# Side-chain replacements in a minibinder against a DUF1249 protein

The target was the DUF1249 domain-containing protein from Guyparkeria.

Target sequence: MNVNTGIPHYTEHDPFDQLMDLYEQNYILIRRLLGDLRRLTPGDEFTLGFQVIARVTERGRFTLELAFTDHAALDSQQQPVTLRVRIYLDARSAELHDPRHPAACLKADRTECNRARQSRNRLLQRWLLARLRRH

Starting binder: PSDEILNFDSVEEEIEWLKELMKEDMAKISTLSDEEKHRKMKEIAERAAEEARRRGLDVEVVDVDDLPEEDDINILLLIDGGVAVPIVIRPKSN

Backbone model:
């Protein structure tokens, strides 16, 4: 259930607003983990505690792409799990980008596509919080 | 599996032991929908956690939104597609 802080734009929380809030939260969490994101360049690496490595994979003028490899994780393909994050520096937002499941964004139902994005980015948020508590 | 109490020298070994318990069943879910994956992954994790607890380990399956805030936990994340099941591993006594 969405948390309402008593500042309405006077309706139930809009799923789009919830998603934008989540993107902003994830950006803040990544800044707390990695510091000044504007200085990062491809190839930079950070150890984030037990068996987790963050790597800068791409850098554009206003974008940054990170790969968080979690060697403690397990998936159905028995590979180290990688969470791929795209950061929009000018918008101060970050989203989990999962190229293995692009079909979730190709669904005809825009509401379901937004729900999938929200679920994916809530996972990122909680995962980042867990890293911050141990980092 | 034995009912023998297990003691690992490191959390890394404990995590690898837990992953070994689950990897065959996890390999079987690769073609399922996200909803079915979530259900199956939770079942797999719960069985492994139950076995781990029988062996004296402090292991708990939680929802992503309920991840605990303690400093001394480790997290084994089962994740596939858009779904995840975290397993919290707490240290034994100091």
């Amino acid at each position: 259930m969405n948390v309402n802080t008593g500042i309405p734009h006077y309706t139930e929380h809009d799923p789009f607003d919830q998603l934008m809030d989540l993107y902003e939260q994830n950006y803040i969490l990544i800044r707390r983990l990695l510091g000044d994101l504007r200085r990062l360049t491809p190839g930079d690496e950070f150890t984030l505690g037990f068996q987790v490595i963050a790597r800068v994979t791409e850098r554009g003028r206003f974008t940054l792409e990170l790969a968080f490899t979690d060697h403690a994780a397990l998936d159905s393909q028995q590979q180290p799990v990688t969470l791929r994050v795209r950061i929009y520096l000018d918008a101060r937002s970050a989203e989990l980008h999962d190229p293995r499941h692009p079909a979730a964004c190709l669904k005809a139902d825009r509401t379901e596509c937004n729900r999938a994005r929200q679920s994916r980015n809530r996972l990122l948020q909680r995962w980042l919080l867990a890293r911050l508590r141990r980092h | 599996p034995s009912d023998e109490i297990l003691n690992f020298d490191s959390v890394e070994e404990e995590i690898e032991w837990l992953k070994e318990l689950m990897k065959e069943d996890m390999a079987k879910i690769s073609t399922l929908s996200d909803e079915e994956k979530h259900r199956k992954m939770k079942e797999i994790a719960e069985r492994a956690a139950e076995e781990a607890r029988r062996r004296g380990l402090d292991v708990e399956v939680v929802d992503v939104d309920d991840l605990p805030e303690e400093d001394d936990i480790n997290i084994l994340l089962l994740i596939d597609g858009g779904v995840a099941v975290p397993i919290v591993i707490r240290p034994k006594s100091n």

All structures and changes in binding were predicted by computation, and none was checked by measurement.

## Step 1: L78F

Binder L78, on strand 2, rested against target L74. With phenylalanine there, the design ranked worse than the starting reference. The ring still met L74, and binder M26 and L77 gained contacts with target S76 and W127, respectively. The contacts did not explain the decline, though the ring may have been too bulky.

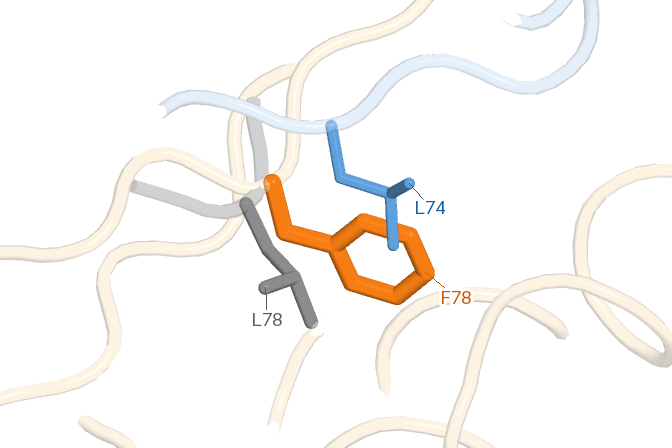
L78F beside target L74, with the old side chain gray, the new one orange and the target blue. The close-ups each come from a single predicted structure, whose polar contacts are dashed; the description keeps to bonds found in a majority of the models.

## Step 2: M22W/L76Y

Binder M22, on helix 1, lay against target L74, and binder L76, on strand 2, against target A73. The pair ranked far worse. No reliable pose emerged; crowding by the larger aromatics was plausible, but neither replacement could be singled out.

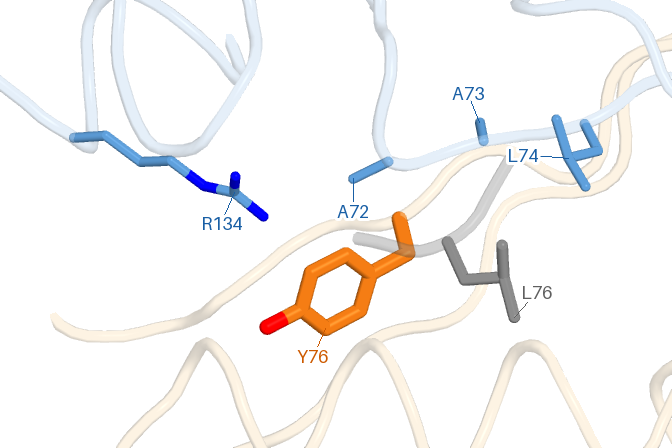
L76Y with target A72, A73, L74 and R134.

## Step 3: M26Q/L78V

Binder M26, on helix 1, covered target L74 and D75, and binder L78 shared that leucine. This variant ranked far worse and could not be placed with confidence. A polar glutamine and a shorter valine together may have stripped too much nonpolar cover from target L74.

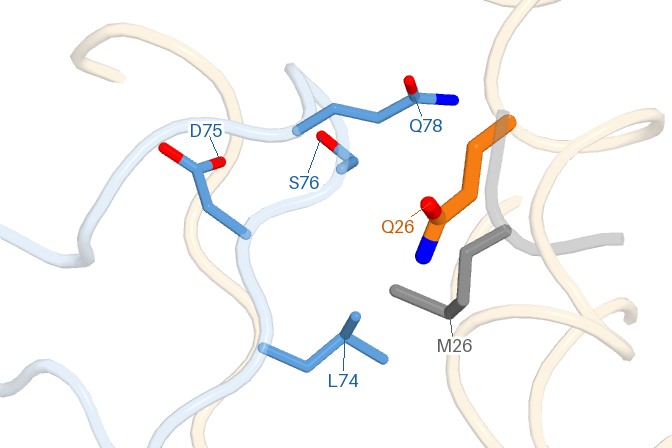
M26Q with target L74, D75, S76 and Q78.

## Step 4: I73Y

From a binder loop, I73 only grazed target R134. Tyrosine left the ranking about the same and was not kept. It brushed target R126, A130 and R133, probably too lightly to matter, and new contacts elsewhere brought no evident benefit.

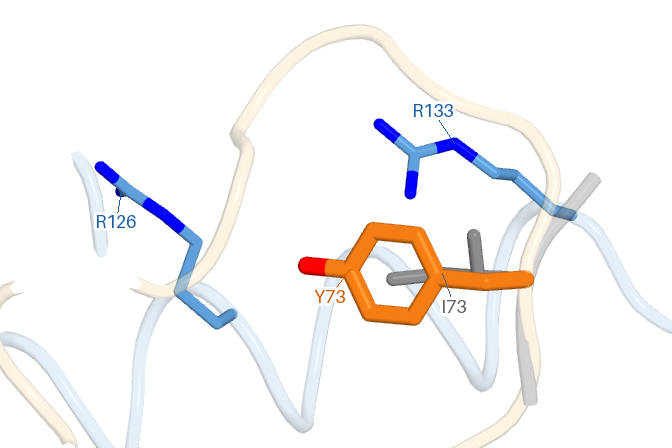
I73Y near target R126 and R133, with the old binder laid onto the new pose.

## Step 5: D65W

The binder's loop residue D65 made only glancing contact with target R122. Its replacement ranked far worse, with no trustworthy pose to inspect. Losing a negative charge beside an arginine-rich target helix was one likely cause, although this step could not separate charge from bulk.

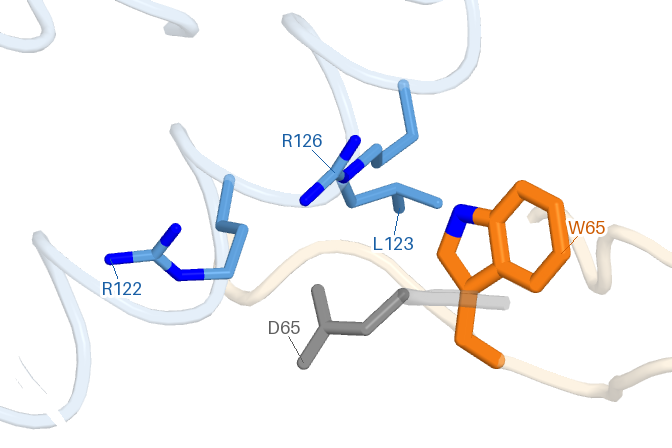
D65W laid onto the earlier design's pose, with target R122, L123 and R126.

## Step 6: V11F

Binder V11, on helix 1, had no consistent contact with the target. The phenylalanine variant ranked level with the reference, which stayed. The ring found no steady partner either, and new hydrogen bonds from binder E69 and N74 to target R133 and R131, respectively, made no apparent difference.

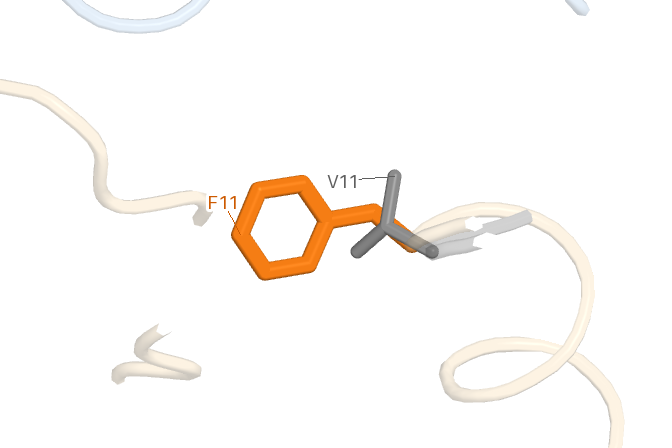
V11F, with no target residue near enough to draw.

## Step 7: S30D

Further along helix 1, binder S30 just reached target S76. Aspartate ranked better, and this design became the reference. D30 hydrogen-bonded to target S76 and Q77, suggesting that a carboxylate, with more reach and two accepting oxygens, suited this polar loop. Binder L77 also gained a backbone hydrogen bond to target A72 and contact with target W127, while binder E12 met target Q51.

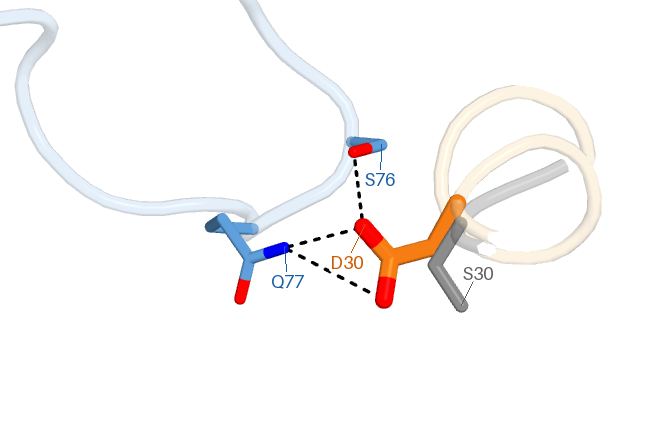
S30D with target S76 and Q77.

## Step 8: W17F

Binder W17, also on helix 1, made no lasting contact with the target. The smaller ring ranked worse. F17 likewise stayed out of the interface, but binder L77 lost its backbone bond to target A72, and binder L78 its packing against target L74. The tryptophan may have supported the fold that positioned strand 2.

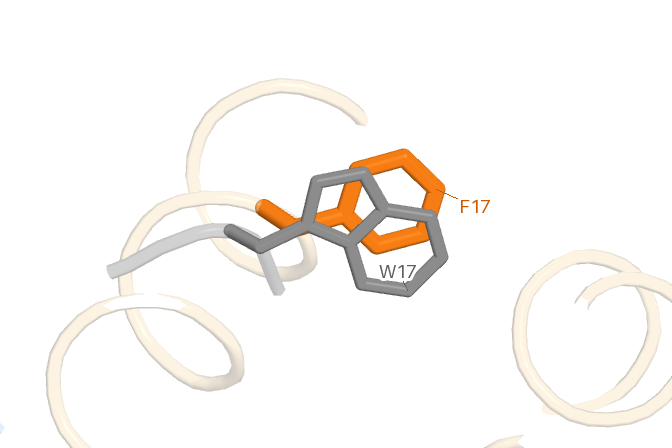
W17F, with no target residue within drawing distance.

## Step 9: L77W/L78V

Binder L77 paired its backbone with target A72 and L74 and leaned on target W127, while binder L78 touched target L74. Together the replacements ranked better and were carried forward with S30D.

W77 kept the backbone bonds and spread across target A73, R126 and W127, whereas V78 only skimmed target L74. The broad indole probably helped by spanning the target's loop and helix, where it could lie against both an aromatic ring and an arginine side chain. Neither replacement was tested alone, however, so the credit belonged to the pair.

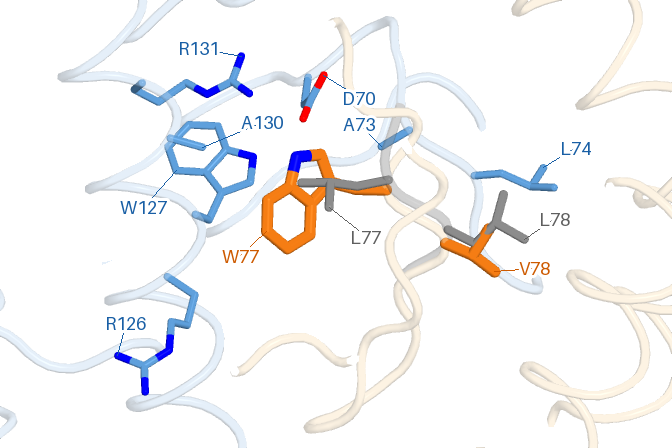
L77W/L78V with target residues including A73, L74, R126 and W127.

## Step 10: G82Y

Binder G82, in the loop after strand 2, hydrogen-bonded through its backbone to target S119. With tyrosine the design ranked worse. Y82 lay against target A116 and R120, and other contacts appeared, but the S119 bond was gone. That bond, or glycine's backbone freedom, was perhaps worth more than the added surface.

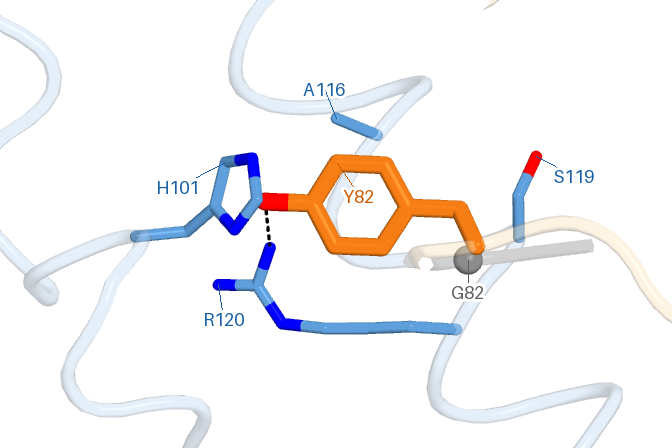
G82Y with target H101, A116, S119 and R120.

## Step 11: E69K/L76R

In this reference, binder loop residue E69 lightly touched target R133, and binder L76 grazed target A72 and L74. The double replacement ranked far worse, and its pose was uncertain. Adding positive charge near the target's arginines may have caused repulsion, though the two contributions could not be separated.

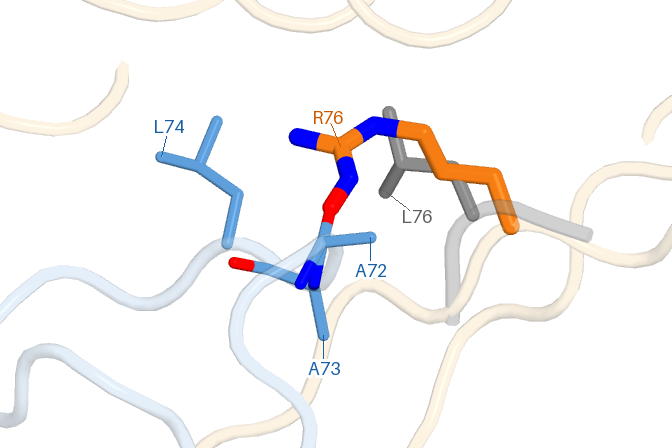
L76R with target A72, A73 and L74.

## Step 12: I79M

On strand 2, binder I79 shared a backbone hydrogen bond with target L74 and rested on target L123. Methionine ranked better and joined the reference. It preserved both contacts and also reached target V81, presumably because a flexible, unbranched chain fitted this nonpolar patch more easily. Binder L76 gained contact with target A73 and binder W77 with target L123, although binder M26 left target S76 and binder N74 lost its bond to target R134.

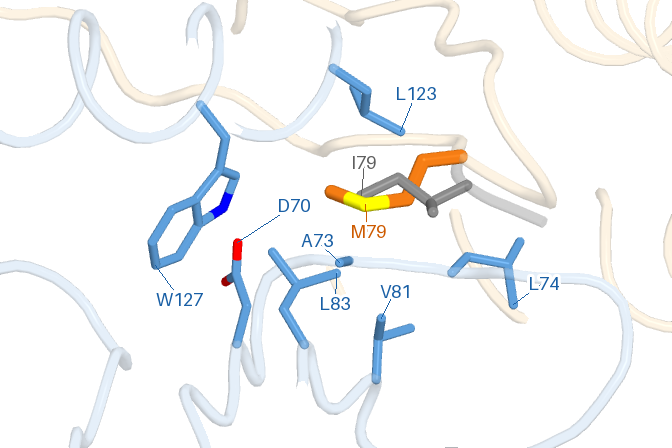
I79M with target residues including L74, V81, L83 and L123.

## Step 13: E70D

Binder E70 sat in a loop, in marginal contact with target R134. Shortening it left the ranking essentially unchanged, and glutamate was retained. D70 had no steady target partner, so the original contact had probably contributed little.

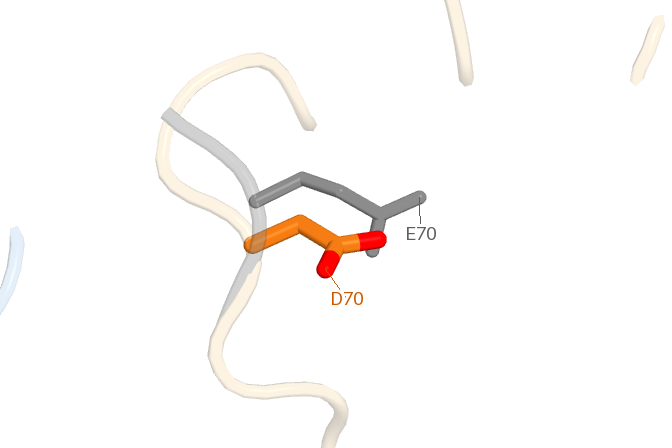
E70D, with no target residue close enough to show.

## Step 14: I29S

Binder I29, on helix 1, only brushed target S76. Serine ranked worse. It touched S76 just as lightly, but neighbouring binder D30 lost its hydrogen bond to that serine and a salt bridge it had by then formed with target R100. The backbone bond between binder E69 and target R133 also went. Isoleucine may have helped hold D30 in position.

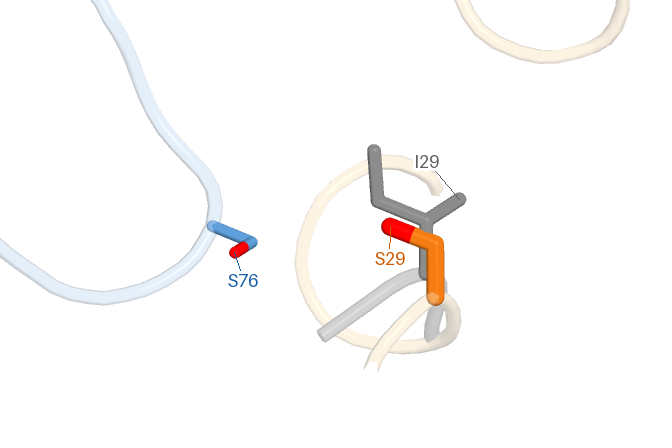
I29S beside target S76.

## Step 15: D65Q

By now binder D65 formed salt bridges with target R122 and R126. The neutral glutamine ranked far worse. It barely reached either arginine, and binder E69 lost its bond to target R133. Since tryptophan had also fared badly here, loss of the negative charge was the simplest shared explanation.

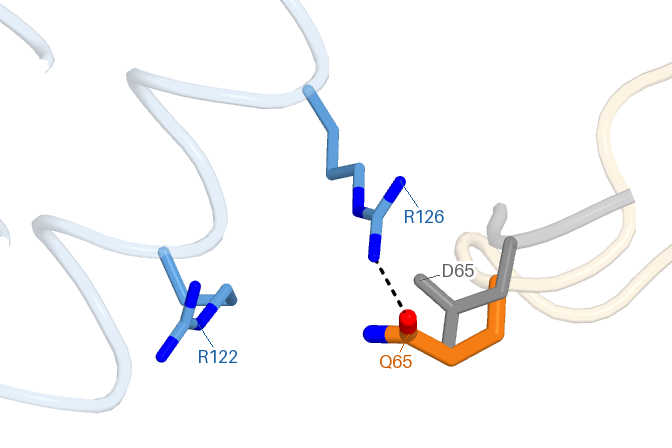
D65Q with target R122 and R126.

## Step 16: M26E/D80T

Binder M26 lay over target L74 and D75. Binder D80, on strand 2, touched target D75 despite their like charges, and hydrogen-bonded to the backbone and side chain of target S76. Replacing both gave a design that ranked far worse.

E26 kept the packing and bonded to target S76 itself, but brought its own negative charge close to target D75. T80 scarcely touched that aspartate and made no S76 bonds. Binder D30 lost its S76 bond too, and binder M79 shifted from target V81 to L83. Either a charge beside target L74 or the rearranged hydrogen bonds could have been responsible.

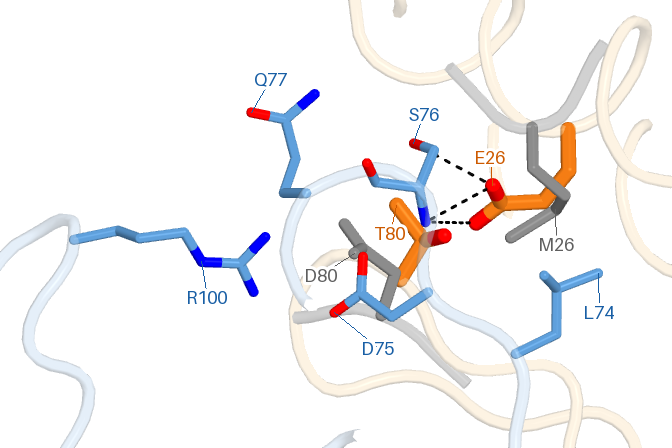
M26E/D80T with target L74, D75, S76, Q77 and R100.

## Step 17: K19V

From helix 1, binder K19 hydrogen-bonded to the backbone of target H71 and A73 and lay along target L74. Valine ranked about equal and was not adopted. It touched target L74 and Q79 without those bonds, and binder E69 again lost its bond to target R133. Nonpolar contact seemed sufficient at this position.

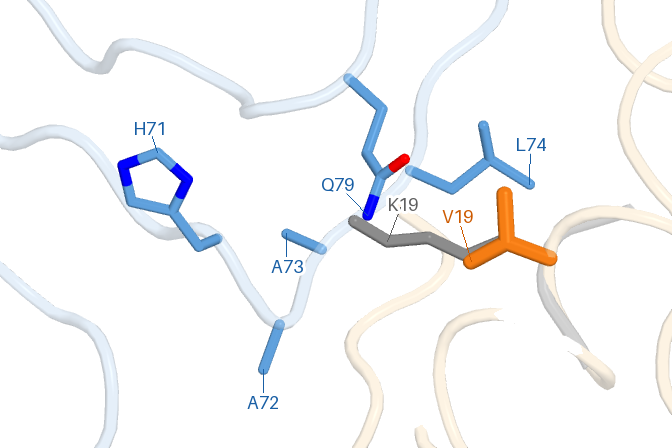
K19V with target H71, A72, A73, L74 and Q79.

## Step 18: I15F/A84I

Binder I15, on helix 1, sat against target F50 and A72, and binder A84, on strand 3, against target L123. The enlarged pair ranked worse. Both kept their partners and found no others, while binder K19 lost its bond to target A73, binder E69 its bond to target R133, and binder N74 its contact with target F50. Extra bulk at either site may have nudged the surfaces apart.

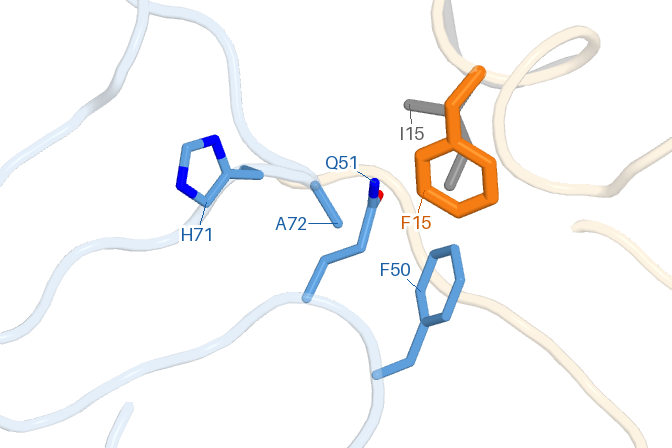
I15F with target F50, Q51, H71 and A72.

## Step 19: E12M/K23E

On helix 1, binder E12 touched target F50 and Q51, while binder K23 had no regular target partner. The ranking hardly moved, and the reference stood. M12 only grazed target Q51, E23 brushed target L74, and binder I15 slipped off target F50. This edge seemed tolerant, unless the two replacements offset each other.

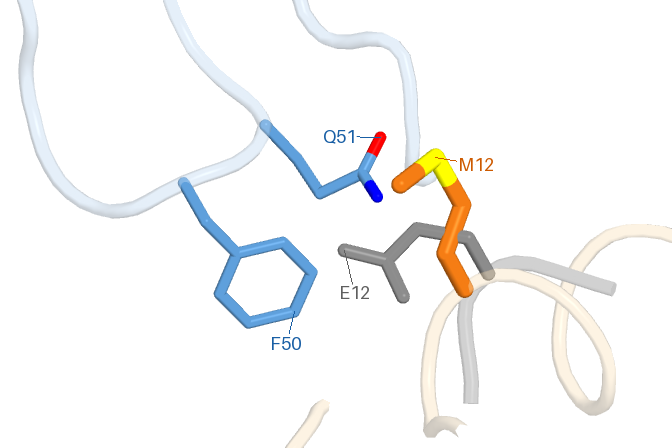
E12M with target F50 and Q51.

## The resulting design

The best design carried S30D/L77W/L78V/I79M. It ranked far better than the start, and its interface was predicted with confidence.

Final sequence: PSDEILNFDSVEEEIEWLKELMKEDMAKIDTLSDEEKHRKMKEIAERAAEEARRRGLDVEVVDVDDLPEEDDINILWVMDGGVAVPIVIRPKSN

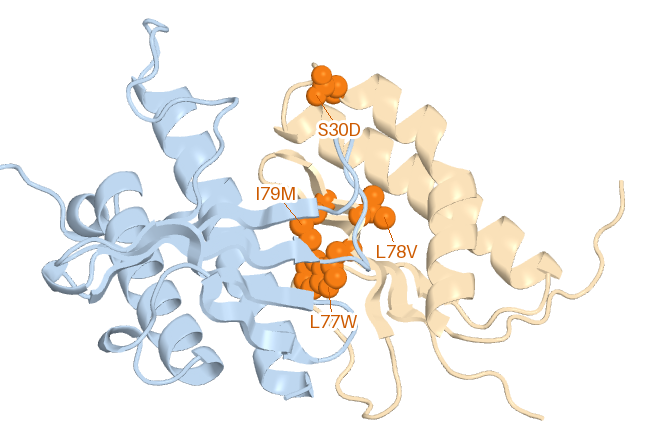
The whole final complex, with the target pale blue, the binder pale orange and the side chains of S30D/L77W/L78V/I79M as orange spheres.

## What this target wanted from a binder

The predictions favored a binder strand paired with the backbone of target A72 and L74 through positions 77 and 79. At binder 77 they favored a broad aromatic against target L123, R126 and W127, tested only alongside valine at 78. At binder 79 they preferred a flexible nonpolar chain reaching target V81. Binder I15 covered target F50 and A72, while binder K19, M22 and M26 surrounded target L74.

They also favored well-placed acids: binder D30 for target S76, Q77 and R100, and binder D65 for target R122 and R126. Binder D80 bonded to target S76 as well, although its value was never isolated.

The predictions argued against neutralizing binder D65, putting phenylalanine at 78 or tyrosine at 82, and shrinking W17 or I29 despite their scant target contact. On the weaker evidence of paired replacements, they also disfavored added bulk at binder 22/76 or 15/84, positive charge at 69/76, and a polar side chain at 26.